Scientist: An exposed leucine, flanked by charged residues, marks this largely helical site on a zinc finger DksA/TraR C4-type domain-containing protein from the Parcubacteria group.

The target is: MSHLSEKELQNLKEQLEKEAGEIESRAEVNKRSPEFGSDTETDFSEEADEAEEQSNQLGVQQALKERLADIELALDKMTRGEYGKCEKCGMDIEIEVLQINPESRLCKACKAV

The starting antibody Fv is: VH: EVQLVQSGAEVKKPGSSVKVSCKASGYTFTNSRMSWVRQAPGQGLEWMGEIVLFLDRIYYAQKFQGRVTITADESTSTAYMELSSLRSEDTAVYYCARQLIPVHAFQYWGQGTLVTVSS VL: NFMLTQPHSVSESPGKTVTISCTRSSGNIGLNYVQWYQQRPGSAPTTVIYRYNERPSGVPDRFSGSIDSSSNSASLTISGLKTEDEADYYCQSYDSNPGSQVFGGGTKLTVL

The two are predicted to dock like this:
């Protein structure tokens, strides 16, 4: 049996889904084609800045990809009744850890290692 | 602005293979879940499989296990579906579709690719 | 795996209300979202309901969705029927492990 109530599980599920949707939406905004007529001529004179921005976006996209993977794992665990167990030691993950970061895979003690 | 543009119609002989492409734009390809769905003439929608790019995982419908291969090329934001050992009953429109995360809703569909298998 | 069962066809007059059912053969329908798609001849499907009862932007509020845990089913309800609602309708749901997606067999709606 989960150490989390049905209400707590539902709230955490909704938080995970919201976070995934926000990550998905944020990526779409960053990748949208520019609207014609709103562009300035700065595109031609800022190739170095664009390369640096592209490198920064790749790092952000990798972090978002990893966050999405953790979110999907957490949601999958909920369908199997396994959500909220530390992957390292098997003990319950503290509710305050999950409330802050619902995709957490480790309890406080195991994160400290 | 999300767009999925598929390769053109194909006519194939029984026993051959077909590879359909689906080029994605307007979103971050690697943060997506994408499925292939087919529809034979006058029939319903049939899920073939999905690729979950943020997990590097691929799932196949049991009916197509062993005959379908789903791949993606992240550098071109293109997904592919290859169906081997074609039969006449594989004649269908093949769609790629991007699913919302994590709801799994098929919100964005390609235009479809007609594959005709005839002798 | 599981199946989603829909009636093969339904019909109703303009201005009336129709309900299309979608019954899940195994597993709890309340654990994995149900979506509904409209498909007109020659076109790709479009989403009319997702996450049981939510409408994408641009879908009229006369489309609504619901579930019933006791019958393990979902329903699409279309009120104020219009002739343009005549289409094929599919429900869809999933399992997460192993990952699988399932469409219902489809329902032809005739508005007559």
């Amino acid at each position: 049996m989960s150490h989390l109530s049905e209400k707590e599980l539902q709230n955490l599920k909704e938080q995970l889904e919201k976070e995934a949707g926000e990550i998905e939406s944020r990526a779409e905004v960053n990748k949208r084609s520019p609207e014609f007529g709103s562009d300035t001529e700065t595109d031609f004179s800022e190739e170095a800045d664009e390369a640096e921005e592209q490198s920064n976006q790749l790092g952000v996209q990798q972090a978002l990809k990893e966050r999405l993977a953790d979110i999907e794992l957490a949601l999958d665990k909920m369908t199997r009744g396994e959500y909220g167990k530390c992957e390292k030691c098997g003990m319950d993950i503290e509710i305050e850890v999950l409330q802050i970061n619902p995709e957490s895979r480790l309890c406080k003690a195991c994160k400290a290692v | 602005e999300v767009q999925l543009v598929q390769s053109g119609a194909e006519v194939k002989k029984p026993g051959s293979s077909v590879k359909v492409s689906c080029k994605a734009s307007g979103y971050t390809f690697t943060n997506s879940r994408m499925s292939w769905v087919r529809q034979a003439p006058g029939q319903g929608l049939e899920w073939m499989g999905e690729i979950v790019l943020f997990l590097d995982r691929i799932y196949y419908a049991q009916k197509f296990q062993g005959r379908v291969t789903i791949t993606a090329d992240e550098s071109t934001s293109t997904a592919y579906m290859e169906l081997s050992s074609l039969r006449s009953e594989d004649t269908a429109v093949y769609y790629c579709a991007r699913q919302l995360i994590p709801v799994h809703a098929f919100q964005y569909w390609g235009q479809g690719t007609l594959v005709t298998v005839s002798s | 795996n599981f199946m989603l069962t829909q009636p093969h066809s339904v019909s109703e007059s303009p201005g009336k209300t129709v309900t299309i059912s979608c019954t899940r053969s195994s597993g709890n329908i309340g654990l994995n979202y149900v979506q509904w798609y409209q498909q007109r001849p020659g076109s790709a499907p479009t989403t009319v309901i997702y996450r049981y009862n939510e409408r994408p932007s641009g879908v009229p509020d006369r489309f609504s969705g619901s579930i019933d845990s006791s019958s393990n089913s979902a329903s699409l309800t279309i009120s104020g029927l219009k002739t343009e609602d005549e289409a094929d309708y599919y429900c869809q749901s999933y399992d997460s492990n192993p990952g699988s997606q399932v469409f219902g067999g489809g329902t032809k709606l005739t508005v007559l």

Colleague: Every structure and binding outcome here is computed rather than measured. H: and L: mark the binder's heavy and light chains, each numbered sequentially; target residues, like that leucine, L68, have no prefix.

Scientist: H:T28 touches A27 and Q61, while H:Q99 grazes E24. Could T to R at position H:28, with Q to V at H:99, cost the binder some grip?

Colleague: Yes, the predicted grip loosens, so the start remains the parent sequence. No reliable pose emerges to explain why.

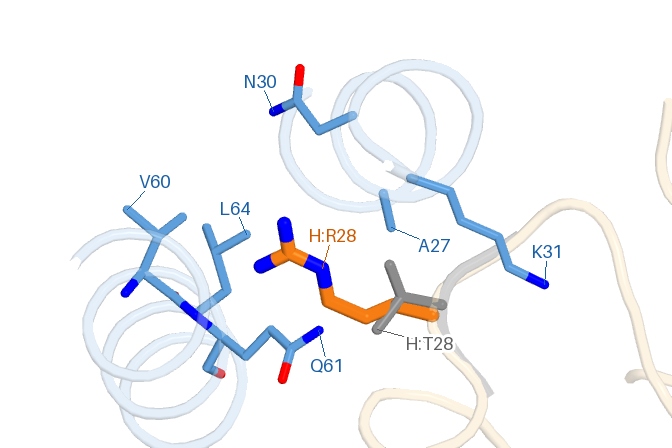
T to R at position H:28 near A27 and Q61, with the old side chain gray, the new one orange and target residues blue. The close-ups each come from a single predicted structure, whose polar contacts are dashed; some don't hold up in repeat predictions, and the text doesn't count them.

Scientist: H:N31 lies against K65 and L68. Should I expect N to F at position H:31 to leave binding intact, or change it?

Colleague: Expect a large change for the better; this becomes the parent sequence. The ring keeps both contacts and adds A27 and L64, probably burying a hydrophobic patch that suits an amide poorly.

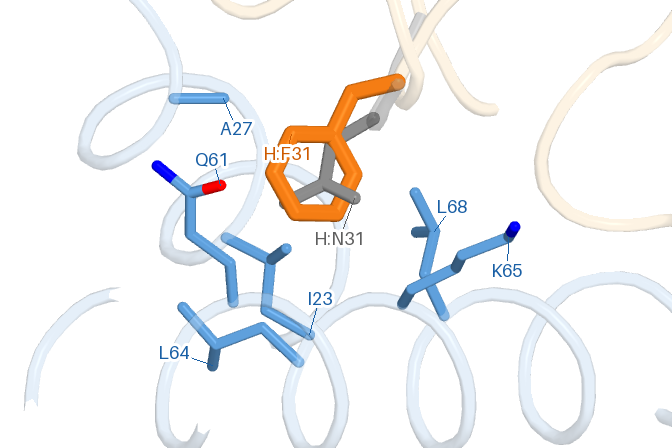
N to F at position H:31, among A27, L64, K65 and L68.

Scientist: H:F31 covers that patch, and L:L31 skims K13 and T79. Would dropping the design with F to Q at position H:31 and L to S at L:31 mean missing a better binder?

Colleague: No, drop it; predicted binding declines sharply. Its pose is uncertain. I suspect the polar glutamine, though neither mutation is isolated.

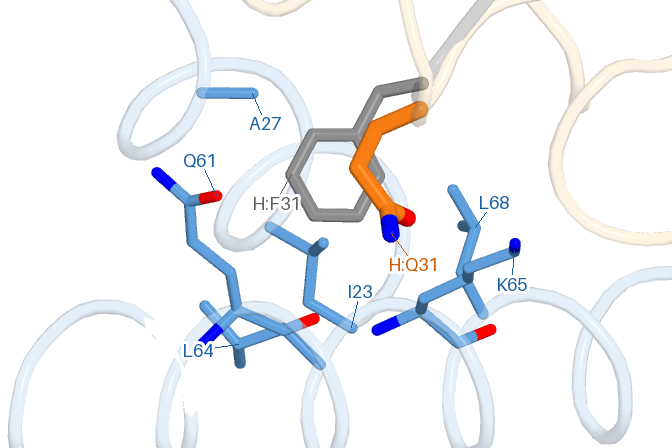
F to Q at position H:31, laid onto the parent's pose near L64 and L68.

Scientist: H:T28, H:T30 and H:H104 hydrogen-bond to A27's backbone, K65 and E72, respectively. Does T to I at positions H:28 and H:30, plus H to K at H:104, make a stronger binder?

Colleague: Yes, stronger by prediction, and it becomes the parent sequence. H:I28 meets A27, N30 and Q61, H:I30 rests on K65, and H:K104 forms salt bridges with E72 and D76. Nonpolar burial and charge pairing could both contribute.

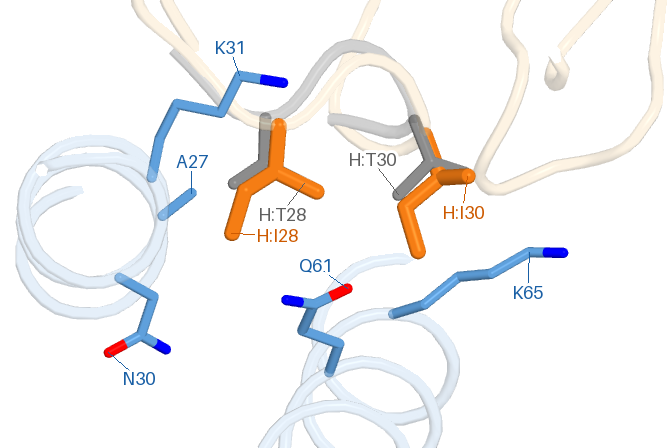
T to I at positions H:28 and H:30, beside A27, Q61 and K65.

Scientist: H:F31 now also reaches I23 and Q61, and H:K104 has those salt bridges. Would you expect F to Q at position H:31, with K to I at H:104, to loosen the hold?

Colleague: Yes, the modelled hold loosens greatly. The binder cannot be placed with confidence, but giving up both a hydrophobic ring and a paired charge is a plausible cause.

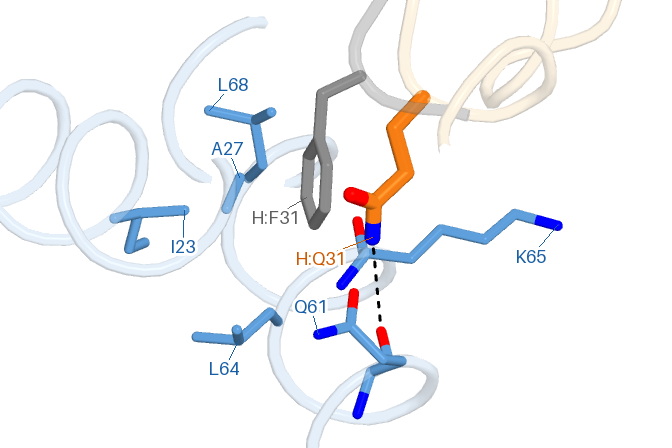
F to Q at position H:31, with I23, Q61 and L64.

Scientist: H:I28 contacts A27, N30 and Q61; H:P102 touches E17, A20 and L75; L:Y33 hydrogen-bonds to E17. Could I to G at position H:28, P to R at H:102 and Y to N at L:33 cost some grip?

Colleague: Yes, the computed grip loosens. Glycine only brushes A27 and K31, arginine meets E17 and G21, and asparagine finds no lasting partner. Lost packing or the missing hydrogen bond may be responsible.

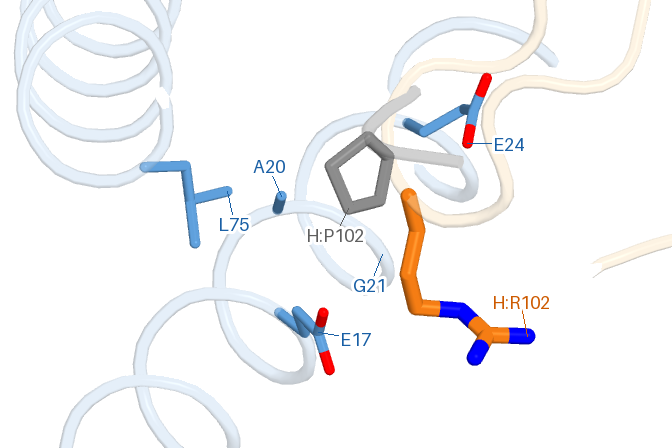
P to R at position H:102, near E17, A20, G21 and L75.

Scientist: From those same contacts, should I expect I to Y at position H:28, with P to M at H:102, to preserve binding or change it?

Colleague: Change it, for the worse, the predictions say. Tyrosine fits against A27, V29 and Q61, but methionine misses L75, and H:K104 loses D76. Perhaps a long side chain at H:102 unsettles that loop.

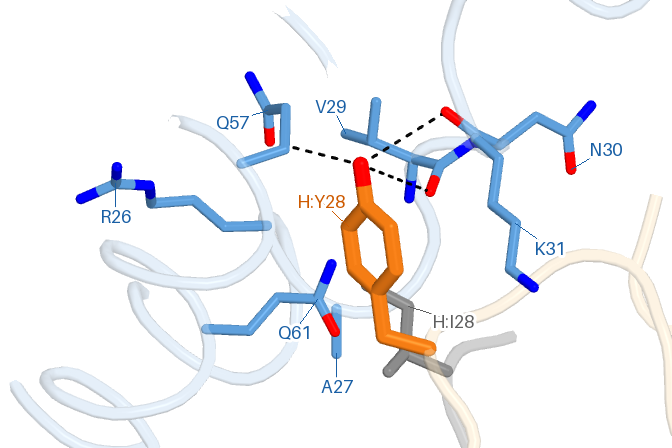
I to Y at position H:28, beside A27, V29 and Q61.

Scientist: L:N97 rests against R80. I'm tempted to drop N to S at position L:97. Would I miss a better binder?

Colleague: No, it is predicted to bind about the same, so the parent sequence stays. Serine still touches R80, suggesting that the amide is dispensable.

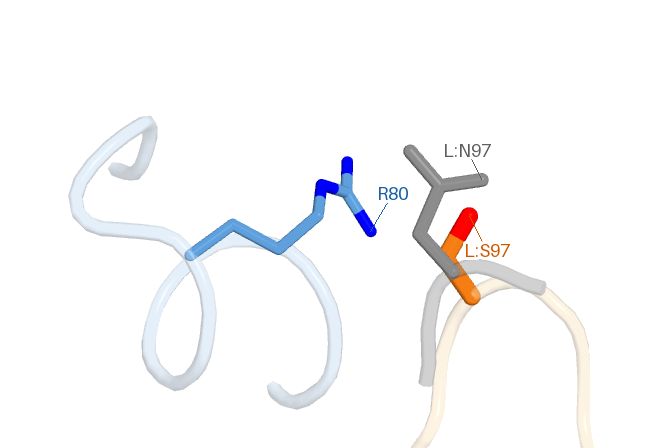
N to S at position L:97, next to R80.

Scientist: L:R51 forms a salt bridge with E17. Is the design with R to K at position L:51 a stronger binder?

Colleague: No, its computed binding is similar, and arginine stays. Lysine keeps the bridge, so either positive side chain seems adequate.

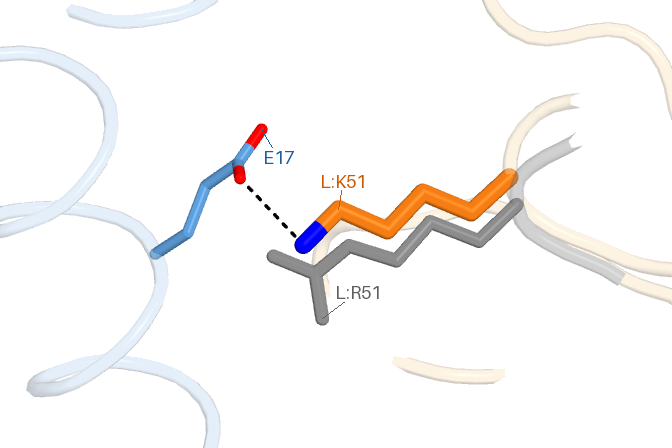
R to K at position L:51, with E17.

Scientist: H:D56 hardly reaches K65, while H:R98 pairs with E24 and E28. Would you expect D to E at position H:56, with R to N at H:98, to loosen the hold?

Colleague: Yes, I expect it to loosen. The longer glutamate bridges to K65, but neutral H:N98 loses both acidic partners, which probably outweighs that gain.

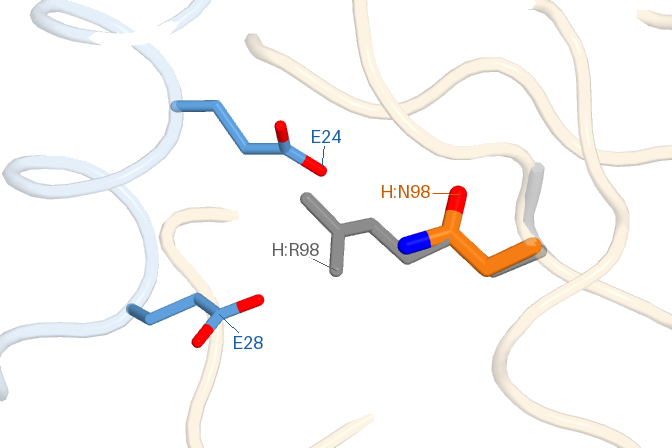
R to N at position H:98, with E24 and E28.

Scientist: H:Y27 leans on E28, and H:R57 grazes L73. Could Y to D at position H:27, with R to K at H:57, weaken the grip?

Colleague: Yes, the predicted grip weakens. Aspartate only skims E28 and K31, lysine makes no consistent contact, and H:R98 loses E28. An acid beside E28 may be repelled.

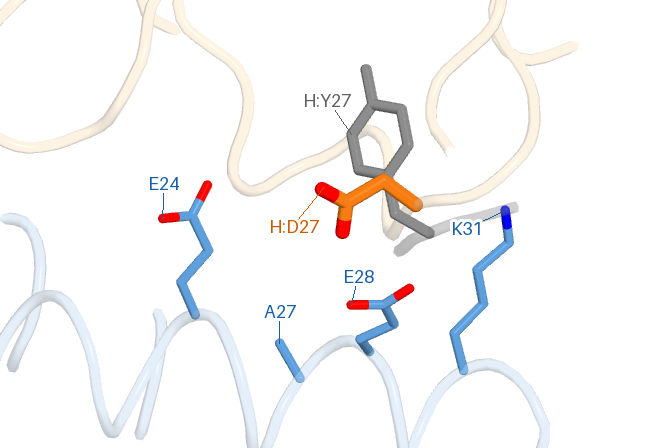
Y to D at position H:27, near E28 and K31.

Scientist: H:I101 touches L68 and E24, with a backbone hydrogen bond to the latter; H:P102 meets E17, A20 and L75. Should I to V at position H:101, with P to S at H:102, leave binding intact or change it?

Colleague: Change it, for the better, by prediction; this becomes the parent sequence. Valine keeps the backbone bond and nestles among A20, L68 and E72. Serine bonds to E24 through its hydroxyl and its backbone, offering donors that proline lacks. Those gains apparently outweigh losing the bridges from H:R98 to both glutamates and from H:K104 to D76.

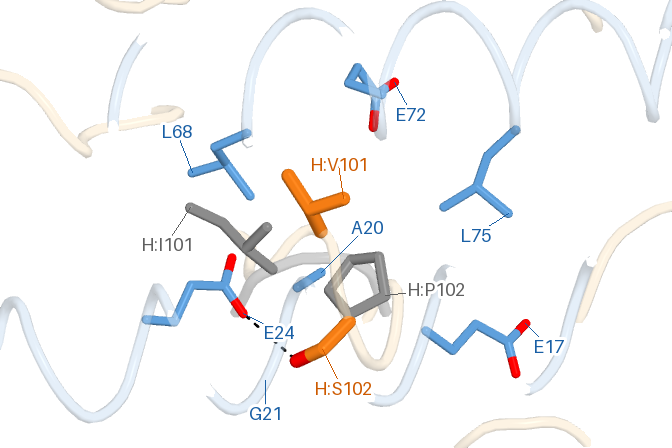
I to V at position H:101 and P to S at H:102, among A20, E24, L68 and E72.

Scientist: H:G26 bonds backbone to backbone with V29, H:F31 covers the L64 patch, and H:V101 sits against L68. Would skipping G to I at position H:26, F to D at H:31 and V to Y at H:101 mean missing a better binder?

Colleague: No, skip it; computed binding falls steeply. Without a trustworthy pose, charge on the hydrophobic patch, crowding at H:101 and backbone strain at H:26 are only guesses.

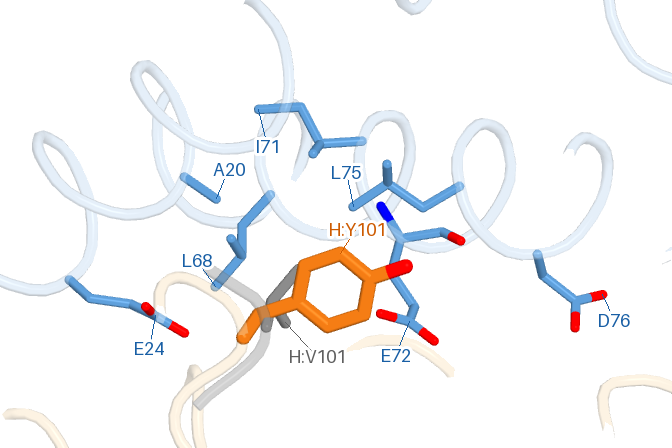
V to Y at position H:101, laid onto the parent's pose near A20, L68 and E72.

Scientist: H:F31 contacts I23, A27, Q61, L64 and K65; H:L100 touches E24; L:N97's backbone bonds to D76. Do F to V at position H:31, L to F at H:100 and N to S at L:97 make a stronger binder?

Colleague: No, it is predicted to bind about as well, and the parent sequence stays. Valine retains only L64, H:F100 still meets E24, and serine disengages. A smaller hydrophobe may suffice at H:31, though H:F100 or a bridge from H:D56 to K65 could be compensating.

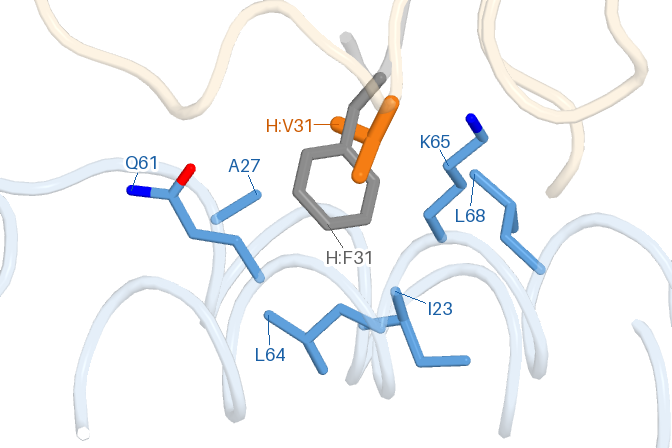
F to V at position H:31, near A27, L64 and K65.

Scientist: H:V101 lies among A20, L68 and E72. Would you expect V to I at position H:101, alone, to loosen the hold?

Colleague: Yes, the modelled hold loosens. Isoleucine touches E24 and L68, and the lost H:R98 and H:K104 bridges return, but H:S102 loses A20 and its backbone bond to E24. Valine's smaller size probably lets the loop seat better.

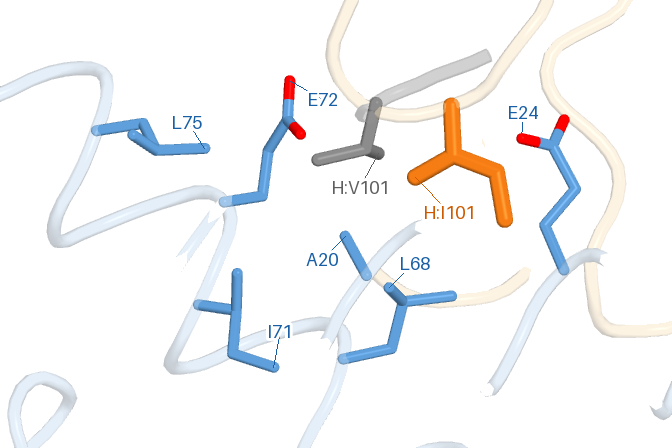
V to I at position H:101, among A20, E24 and L68.

Scientist: H:F54 spans L68, A69 and E72, and L:S96 touches R80. Could F to L at position H:54, with S to T at L:96, cost some grip?

Colleague: Yes, much of the predicted grip. The binder shifts, with leucine meeting K65, L68 and A69 and threonine bonding to K13 and T79, while contacts around A27 and E28 disappear. The ring may help set the orientation, but either mutation could cause the shift.

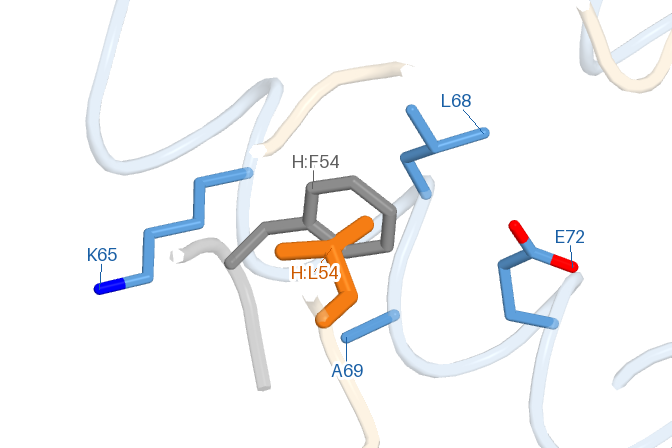
F to L at position H:54, with K65, L68, A69 and E72.

Scientist: With H:F31 on the L64 patch and L:N97 bonded to D76, should I expect F to L at position H:31, plus N to I at L:97, to leave binding intact or change it?

Colleague: Expect it to stay about intact; the parent sequence stands. Leucine covers L64, K65 and L68, while isoleucine has no steady partner. Again, hydrophobicity seems to matter more at H:31 than aromaticity.

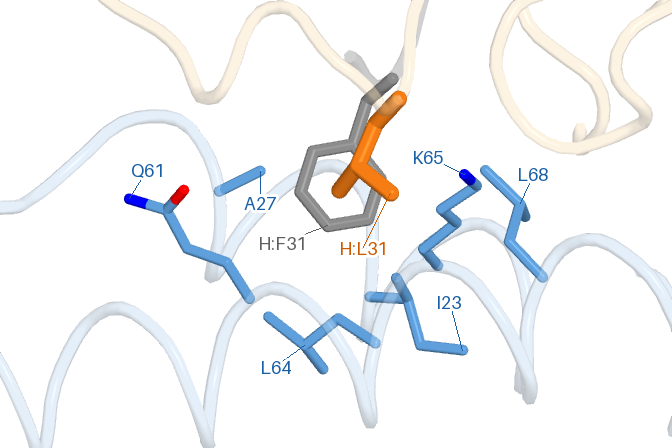
F to L at position H:31, beside L64, K65 and L68.

Scientist: Which design comes out best overall?

Colleague: The one carrying H:I28, H:I30, H:F31, H:V101, H:S102 and H:K104. It is predicted to bind far better than the start, with a confidently modelled interface.

Its sequence is: VH: EVQLVQSGAEVKKPGSSVKVSCKASGYIFIFSRMSWVRQAPGQGLEWMGEIVLFLDRIYYAQKFQGRVTITADESTSTAYMELSSLRSEDTAVYYCARQLVSVKAFQYWGQGTLVTVSS VL: NFMLTQPHSVSESPGKTVTISCTRSSGNIGLNYVQWYQQRPGSAPTTVIYRYNERPSGVPDRFSGSIDSSSNSASLTISGLKTEDEADYYCQSYDSNPGSQVFGGGTKLTVL

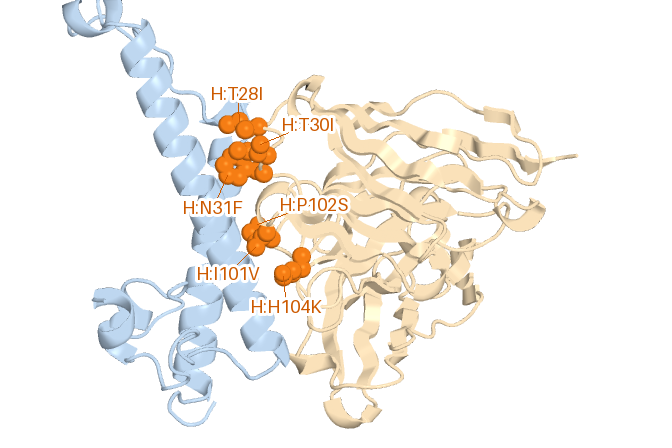
The final complex, with the target pale blue, the binder pale orange and side chains that differ from the start as orange spheres.

Scientist: So what does this target want from a binder?

Colleague: The predictions most clearly favor a hydrophobe at H:31 against the L64 patch, and valine over isoleucine at H:101 beside L68. Less directly, from combined mutations, they favor isoleucines at H:28 and H:30, aromatic rings at H:27 and H:54, and a small hydrogen-bond donor at H:102 for E24. Around that core, positive side chains meet the target's acids: H:R33 and H:K104 at E72, and arginine or lysine at L:51 for E17.

With the same caution about combined mutations, they favor keeping H:R98 and L:Y33, and avoiding polar or acidic residues at H:31, an acid at H:27, and bulky side chains at H:101 and H:102.